The target is glutamate racemase from Pseudomonadota, an enzyme that supplies D-glutamate for the bacterial cell wall. The binding site is a largely helical surface, where a strip of nonpolar side chains runs among charged ones.

Target sequence: MLGMQRPTARLLAEAYTHDHIIWLATPASVVADRLFPQARQLGFKGCVHPVACHQWVDCIEQNRVAEIHVMLEDFVARHHDLFSRPNMKILYGCTHYPLLDRLLVKYLKTPCERIDPAITTAEALKLLLAQHDILRSGAKPSVRLLNGVAFQPSAVFA

Starting binder sequence: SFSDEDYEKLDSLIDQFFRVVDEFEARLDASDGGLSSEEIEEYFEARESLMDKMFEFVEERLA

A model of the two together, with the target as the first chain:
């Protein structure tokens, strides 16, 4: 999903500016990270903890549920120090990873926000439409905040 | 640069996107054994297609 890098970098800079991000990404993405340098150029000031998710795409594509459970339990255990910290937010850095969200939360001991950039981007677009619909109709706009930040159209796609 | 018709079209795309997501989540909730590889692939194709359409639609109108 090449088109999601800029919107995701914008979201990090604008909505998650000072957050501590556990970035779940493919091994290739961790090695050749283009996302967080761009987010920092746009104003992201938080911390990123990249985690290479070996075998995740393969396990998802093979859809072997029992093996996925074993993989996720082992994965969370191996990164216990990171996943046990308060106020961490998980960013899904591969389009397939959100499929595992419901299973992953079973192994997380500490509640944390999980960010699917596609869902978050669509939510931001919906907020922009709500503002424009209200302005067009003459009614007072109802602003829906994303992580406590009101978004402008340019913040998502510029 | 967005006409009333443009806003209606984008709203329709966004609604379709969330409908695909919500329907998949509901099917996942109802499934004890999980979904088939075909059902998962269909979801990704539909979700990605709608996201691409939304992205392209907005870019064309920001020009």
């Amino acid at each position: 999903m090449l088109g999601m890098q800029r919107p995701t970098a914008r979201l990090l800079a604008e909505a998650y500016t000072h957050d501590h991000i556990i970035w779940l990404a493919t091994p290739a993405s961790v090695v050749a990270d283009r996302l967080f340098p761009q987010a920092r150029q746009l104003g992201f000031k938080g911390c990123v903890h990249p985690v290479a998710c070996h075998q995740w795409v393969d396990c998802i594509e093979q859809n072997r549920v029992a093996e996925i459970h074993v993989m996720l339990e082992d994965f969370v255990a191996r990164h216990h120090d990171l996943f046990s910290r308060p106020n961490m937010k998980i960013l899904y850095g591969c389009t397939h990873y959100p499929l595992l969200d419901r299973l992953l939360v079973k192994y997380l001991k500490t509640p944390c926000e999980r960010i699917d950039p596609a869902i978050t981007t669509a939510e931001a677009l919906k907020l922009l439409l709500a503002q424009h619909d209200i302005l067009r109709s003459g009614a007072k706009p109802s602003v829906r905040l994303l992580n406590g930040v009101a978004f402008q159209p340019s913040a998502v796609f510029a | 640069s967005f006409s009333d018709e443009d806003y209606e079209k984008l709203d329709s795309l966004i609604d379709q996107f969330f409908r695909v997501v919500d329907e998949f989540e509901a099917r996942l909730d109802a499934s004890d054994g999980g979904l088939s590889s075909e059902e998962i692939e269909e979801y990704f194709e539909a979700r990605e297609s709608l996201m691409d359409k939304m992205f392209e639609f907005v870019e064309e109108r920001l020009a």

The binder is a 63-residue minibinder with two helices joined by a loop. Its first helix lays Ile14, Phe17, Phe18 and Val21 along the target's helix from Ala118 to Leu129, while its second reaches the target's Thr95, His96, Leu99 and Phe157. Salt bridges link the binder to the target's Arg102, Asp116 and Arg136.

All structures and binding outcomes here come from computational models of the complex, not from measurement. Each candidate makes one substitution in the current lead, initially the starting binder, and is compared with it.

## Candidate 1: F17M

F17M is predicted to weaken binding greatly. The binder's Phe17, in the first helix, rests against the target's Ala118, Ile119 and Ala122. With methionine there, the model cannot place the binder reliably. Small alanine side chains leave room for a broad ring, which a narrow, flexible chain probably fills less well.

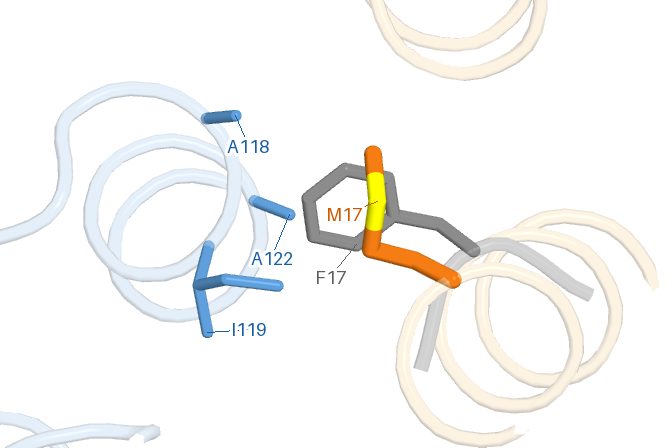
F17M beside the target's Ala118, Ile119 and Ala122, with the old side chain in gray, the new one in orange and target residues in blue. In every panel, a dashed line is a polar contact in that particular model; a bond that most other predictions lack is treated as absent in the text.

## Candidate 2: F17I

F17I comes out behind in the prediction. Again the binding geometry is uncertain, so no new contacts can be described. Isoleucine is nonpolar but shorter than phenylalanine, which suggests that reach and shape matter on this patch as well as hydrophobicity.

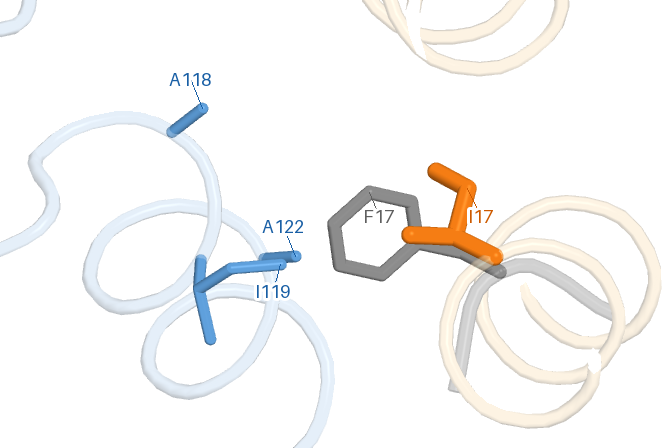
F17I with the target's Ala118, Ile119 and Ala122.

## Candidate 3: F18Y

With F18Y, predicted binding is much weaker. The binder's neighboring Phe18 lies against the target's Ala122 and Glu123, whereas the tyrosine variant yields no dependable model of the complex. The added hydroxyl may lack room or a hydrogen-bonding partner, although the cause cannot be established without a trustworthy structure.

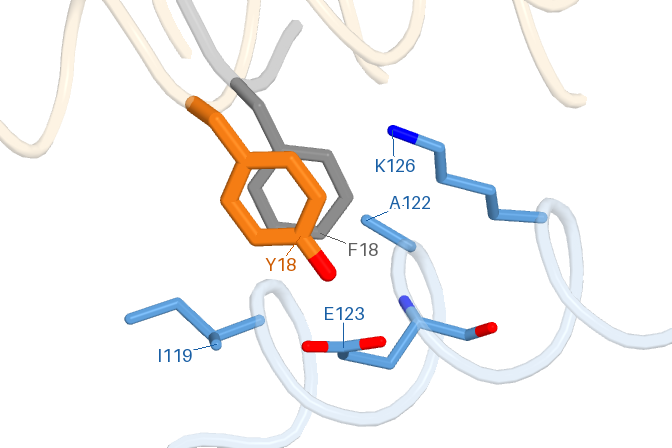
F18Y with the target's Ile119, Ala122, Glu123 and Lys126.

## Candidate 4: S36M

S36M leaves predicted binding essentially unchanged. Ser36 sits in the binder's connecting loop and only grazes the target's Asn63, as does methionine. The longer nonpolar chain apparently finds nothing to bury itself against, and the starting binder remains the current lead.

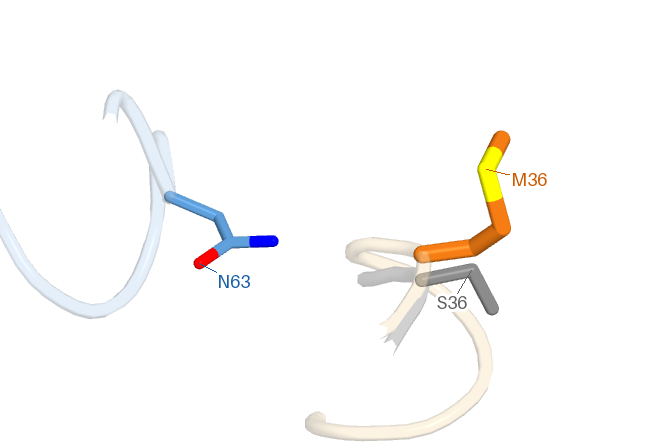
S36M near the target's Asn63.

## Candidate 5: L28F

L28F comes out about level in the prediction. Leu28, late in the binder's first helix, has only glancing contact with the target's Arg102, while phenylalanine reaches the target's Leu99. The binder's Asp29 and Ile40 also settle against the target's Arg102 and Asn63, respectively. These added contacts bring no clear advantage, and the substitution is not retained.

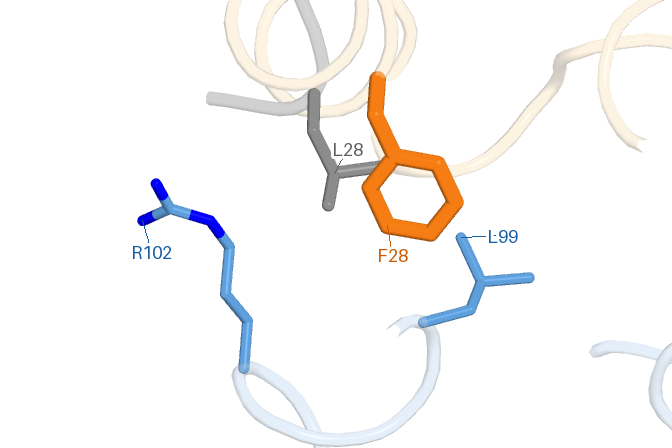
L28F with the target's Leu99 and Arg102.

## Candidate 6: F44L

F44L is predicted to strengthen binding. In the binder's second helix, Phe44 contacts the target's Thr95, His96 and Leu99. Leucine keeps His96 and Leu99 but gives up Thr95, and farther along the helix the binder's Phe55 gains contact with the target's Leu125. The smaller side chain may let the helix seat more comfortably. This candidate becomes the current lead.

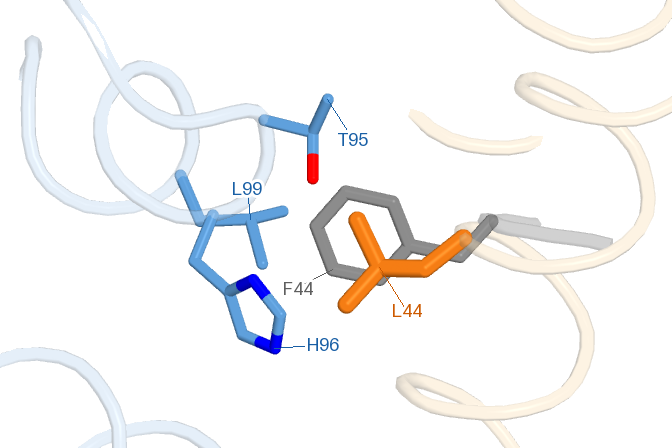
F44L with the target's Thr95, His96 and Leu99.

## Candidate 7: D52F

D52F makes little difference to predicted binding. Asp52, in the binder's second helix, just brushes the target's Leu2. Phenylalanine instead lies against the target's Gly3, and the binder's Glu59 forms a salt bridge with the target's Arg10. Glycine offers no side chain to enclose a ring, which may limit the benefit. Asp52 stays.

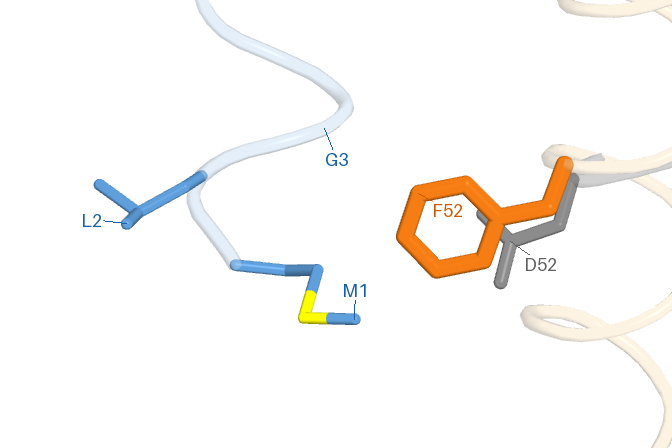
D52F near the target's Met1, Leu2 and Gly3.

## Candidate 8: D4Q

The prediction puts D4Q on a par with the current lead. Asp4, at the start of the binder's first helix, forms a salt bridge with the target's Arg136, and glutamine replaces it with a hydrogen bond. A neutral polar partner seems sufficient at this end of the interface, but offers no gain, so aspartate is kept.

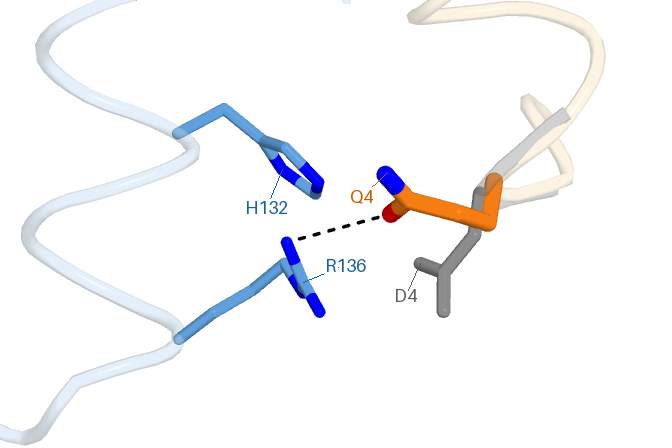
D4Q with the target's His132 and Arg136.

## Candidate 9: I40L

I40L comes out ahead in the prediction. Early in the binder's second helix, Ile40 touches the target's polar Asn63, whereas leucine meets the target's nonpolar Leu99. Leucine branches farther from the backbone and favors helices more, so both packing and helix stability may contribute.

Other contacts rearrange as well. The binder's Met51 gains the target's Thr121, its Phe55 trades the target's Met4 and Thr121 for Arg6, and its Phe18 loses the target's Ile119. The current lead now carries F44L and I40L.

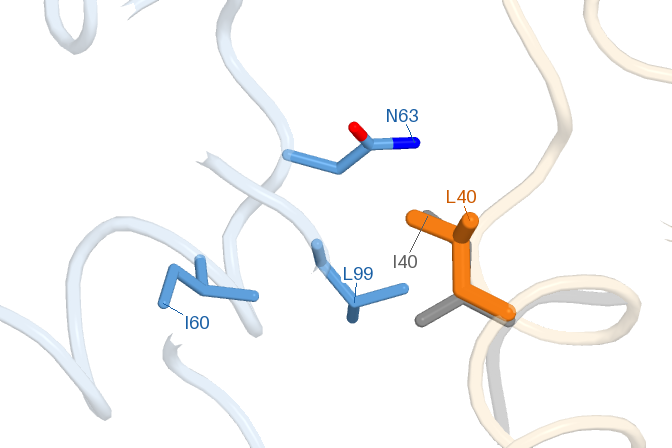
I40L with the target's Ile60, Asn63 and Leu99.

## Candidate 10: F17E

F17E is predicted to weaken binding sharply. Glutamate makes only faint contact with the target's Ala118 and Ile119 and loses the ring's contact with Ala122. The binder shifts: its Tyr7 leaves the target's Leu129 and His132, and its Asp11 moves from Leu129 to a salt bridge with Lys126. Losing the ring and placing a charge against a nonpolar patch probably both carry a cost.

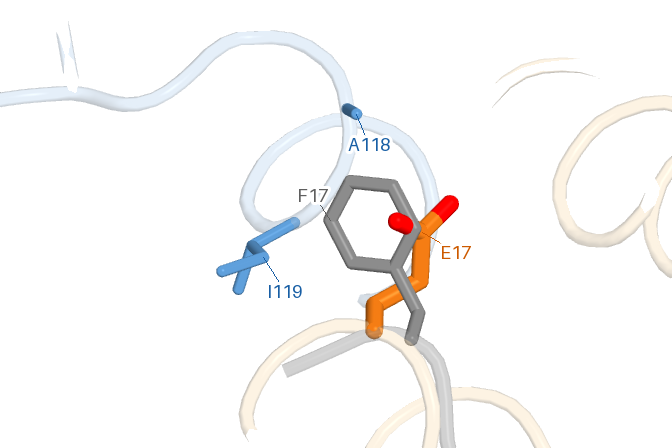
F17E with the target's Ala118 and Ile119, the old binder overlaid on the new pose.

## Candidate 11: I14M

I14M falls far behind in the prediction. The binder's Ile14, in the first helix, nestles against the target's Leu125, Lys126 and Leu129, and methionine touches the same residues. Nearby, the binder's Asp11 loses the target's Leu129, and contacts along the second helix rearrange. These changes do not readily explain so large a loss, though the stiffer, branched isoleucine may fit more snugly.

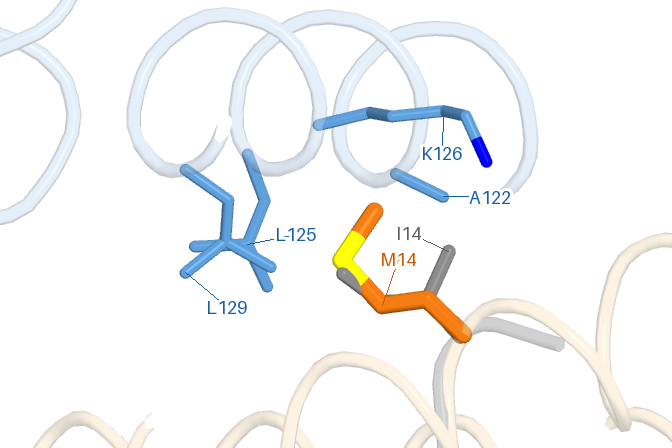
I14M with the target's Ala122, Leu125, Lys126 and Leu129.

## Candidate 12: E25R

Predicted binding holds roughly steady with E25R. The binder's Glu25, in the first helix, forms a salt bridge with the target's Arg102, and the substitution puts a positive charge near that arginine instead. The tolerance is surprising, but the long side chain may turn its charge toward solvent, and the binder's Asp29 still pairs with Arg102. The current lead keeps Glu25.

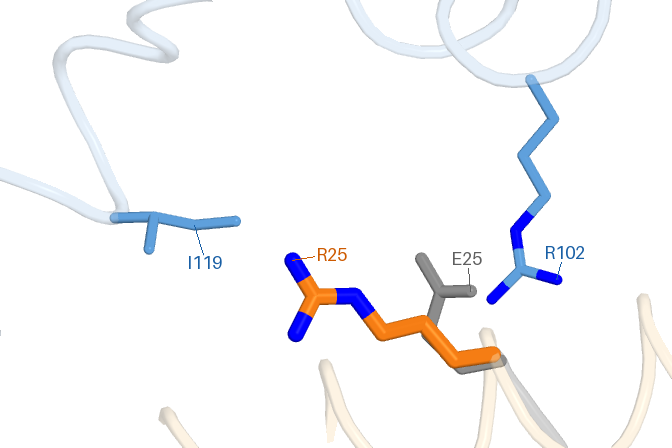
E25R with the target's Arg102 and Ile119.

## Candidate 13: F17I

F17I, now made alongside F44L and I40L, is again predicted to weaken binding. Of the ring's partners on the target, Ala118, Ile119 and Ala122, isoleucine retains only a light touch on Ile119. The binder's Ile14 gains the target's Ala122 but loses Leu129, while its Asp11 and Phe18 pick up Lys126. These adjustments apparently cannot replace the ring's coverage.

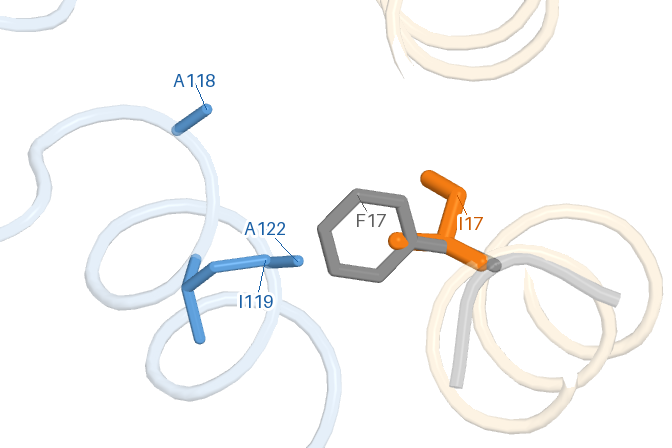
F17I against the target's Ala118, Ile119 and Ala122.

## Candidate 14: D29S

D29S is predicted to weaken binding substantially. Asp29, near the end of the binder's first helix, forms a salt bridge with the target's Arg102, which the short, neutral serine scarcely reaches. Although the binder's Phe55 gains contacts with the target's Met4, Thr121 and Leu125, the lost charge pairing seems to matter more.

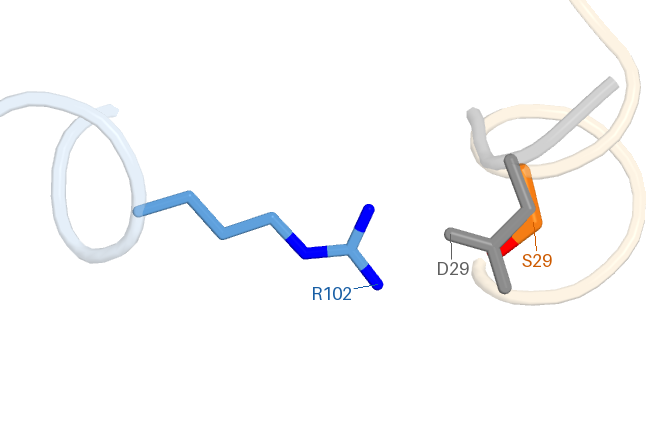
D29S beside the target's Arg102.

## Candidate 15: D29F

D29F also comes out far behind in the prediction. Phenylalanine does lie against the target's Arg102, but it cannot form a salt bridge. The binder's Leu28 also loses Arg102, and its Leu44 loses the target's Leu99. Since both a small polar residue and a large aromatic one fare poorly, the negative charge is probably what position 29 needs.

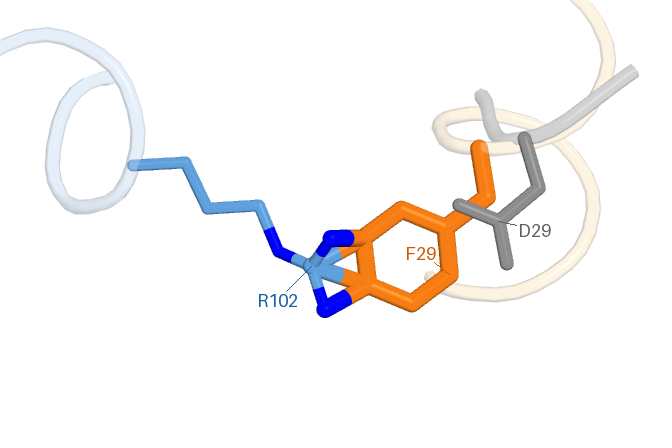
D29F beside the target's Arg102.

## Candidate 16: L62K

L62K is predicted to strengthen binding. Leu62, in the binder's C-terminal tail, has no consistent contact with the target. Lysine lightly touches the target's Ser154 and Ala158, while the binder's Phe55 loses the target's Arg6. Such modest changes do not explain the gain, although lysine may suit an exposed position better than leucine. L62K joins F44L and I40L in the current lead.

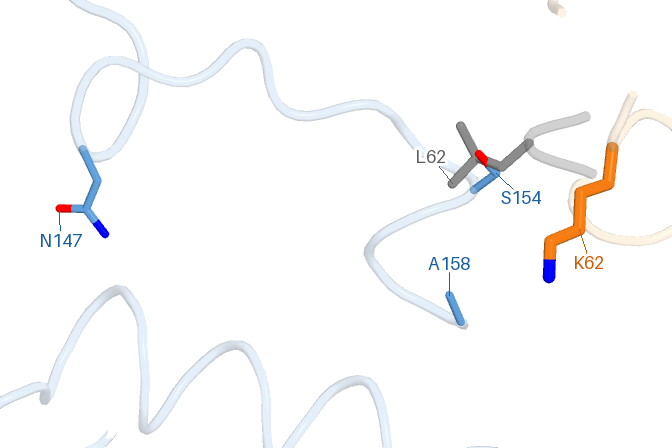
L62K near the target's Asn147, Ser154 and Ala158.

## Candidate 17: D4E

With D4E, the prediction barely moves. Glutamate preserves the packing and salt bridge between binder position 4 and the target's Arg136, and its longer chain adds a hydrogen bond to the target's His132. The binder's Glu48 also gains a hydrogen bond to the backbone of the target's Met1. Such bonds may do little more than replace bonds to water, and Asp4 remains.

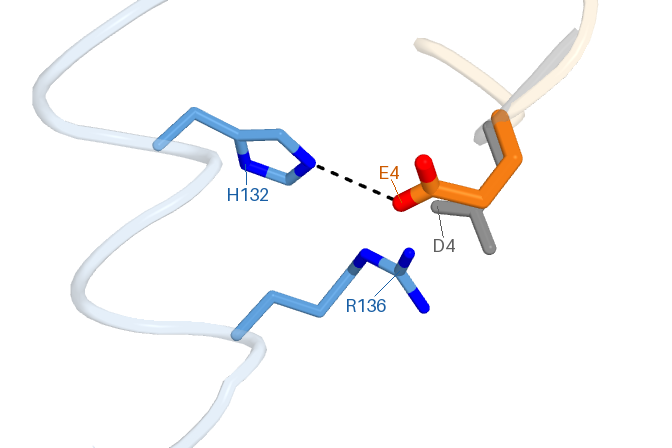
D4E with the target's His132 and Arg136.

## Candidate 18: F17L

F17L comes out far behind the current lead in the prediction. Leucine only skims the target's Ala118 and Ala122 and loses Ile119, while the binder's Ile14 loses the target's Leu129. The exchange that helps at position 44 is costly here, probably because this patch needs the full breadth of the ring.

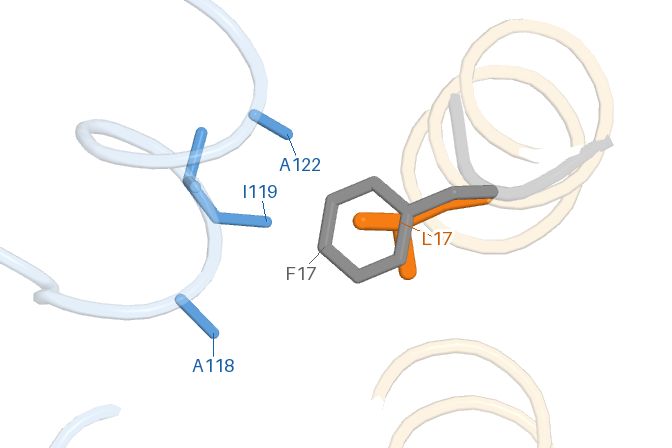
F17L with the target's Ala118, Ile119 and Ala122.

## Candidate 19: R47K

R47K has no appreciable effect on predicted binding. Arg47, in the binder's second helix, forms a salt bridge with the target's Asp116, and lysine maintains it. Either positive side chain appears adequate, and the current lead keeps arginine.

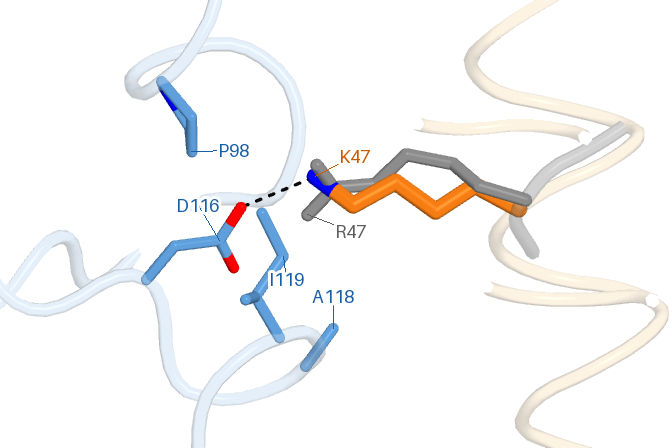
R47K with the target's Pro98, Asp116, Ala118 and Ile119.

## The resulting design

The best design overall is candidate 16, which combines I40L, F44L and L62K. It comes out far ahead of the starting binder in the prediction, with a confidently modelled interface.

Final binder sequence: SFSDEDYEKLDSLIDQFFRVVDEFEARLDASDGGLSSEELEEYLEARESLMDKMFEFVEERKA

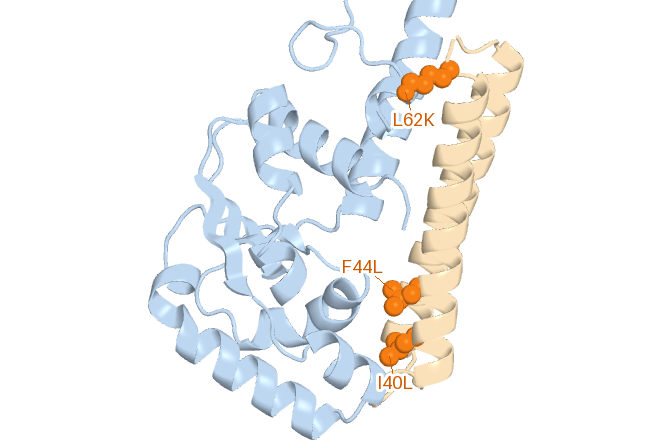
The whole final complex, with the target in pale blue, the binder in pale orange and the side chains that differ from the start as orange spheres.

## What this target wants from a binder

The predictions favor a closely fitted nonpolar face on the binder's first helix: Ile14 against the target's Leu125, Lys126 and Leu129, Phe17 over Ala118, Ile119 and Ala122, and Phe18 against Ala122 and Glu123. They also favor a negative charge at binder position 29, paired with the target's Arg102.

On the second helix, leucines at positions 40 and 44 are preferred around the target's Leu99, and in the tail lysine is preferred to leucine at 62. The binder's Met51, Met54, Phe55 and Val58 cover the target's Phe157 in the model, though their importance is untested. There is more latitude at binder position 4, which accepts aspartate, glutamate or glutamine, at 25, which tolerates a charge reversal, and at 47, where arginine or lysine serves.

The changes to avoid, according to the predictions, are replacing the ring at 17 with an aliphatic or acidic chain, adding a hydroxyl at 18, using methionine at 14 and removing the charge at 29. Extra nonpolar bulk at 28, 36 or 52 brings no predicted benefit.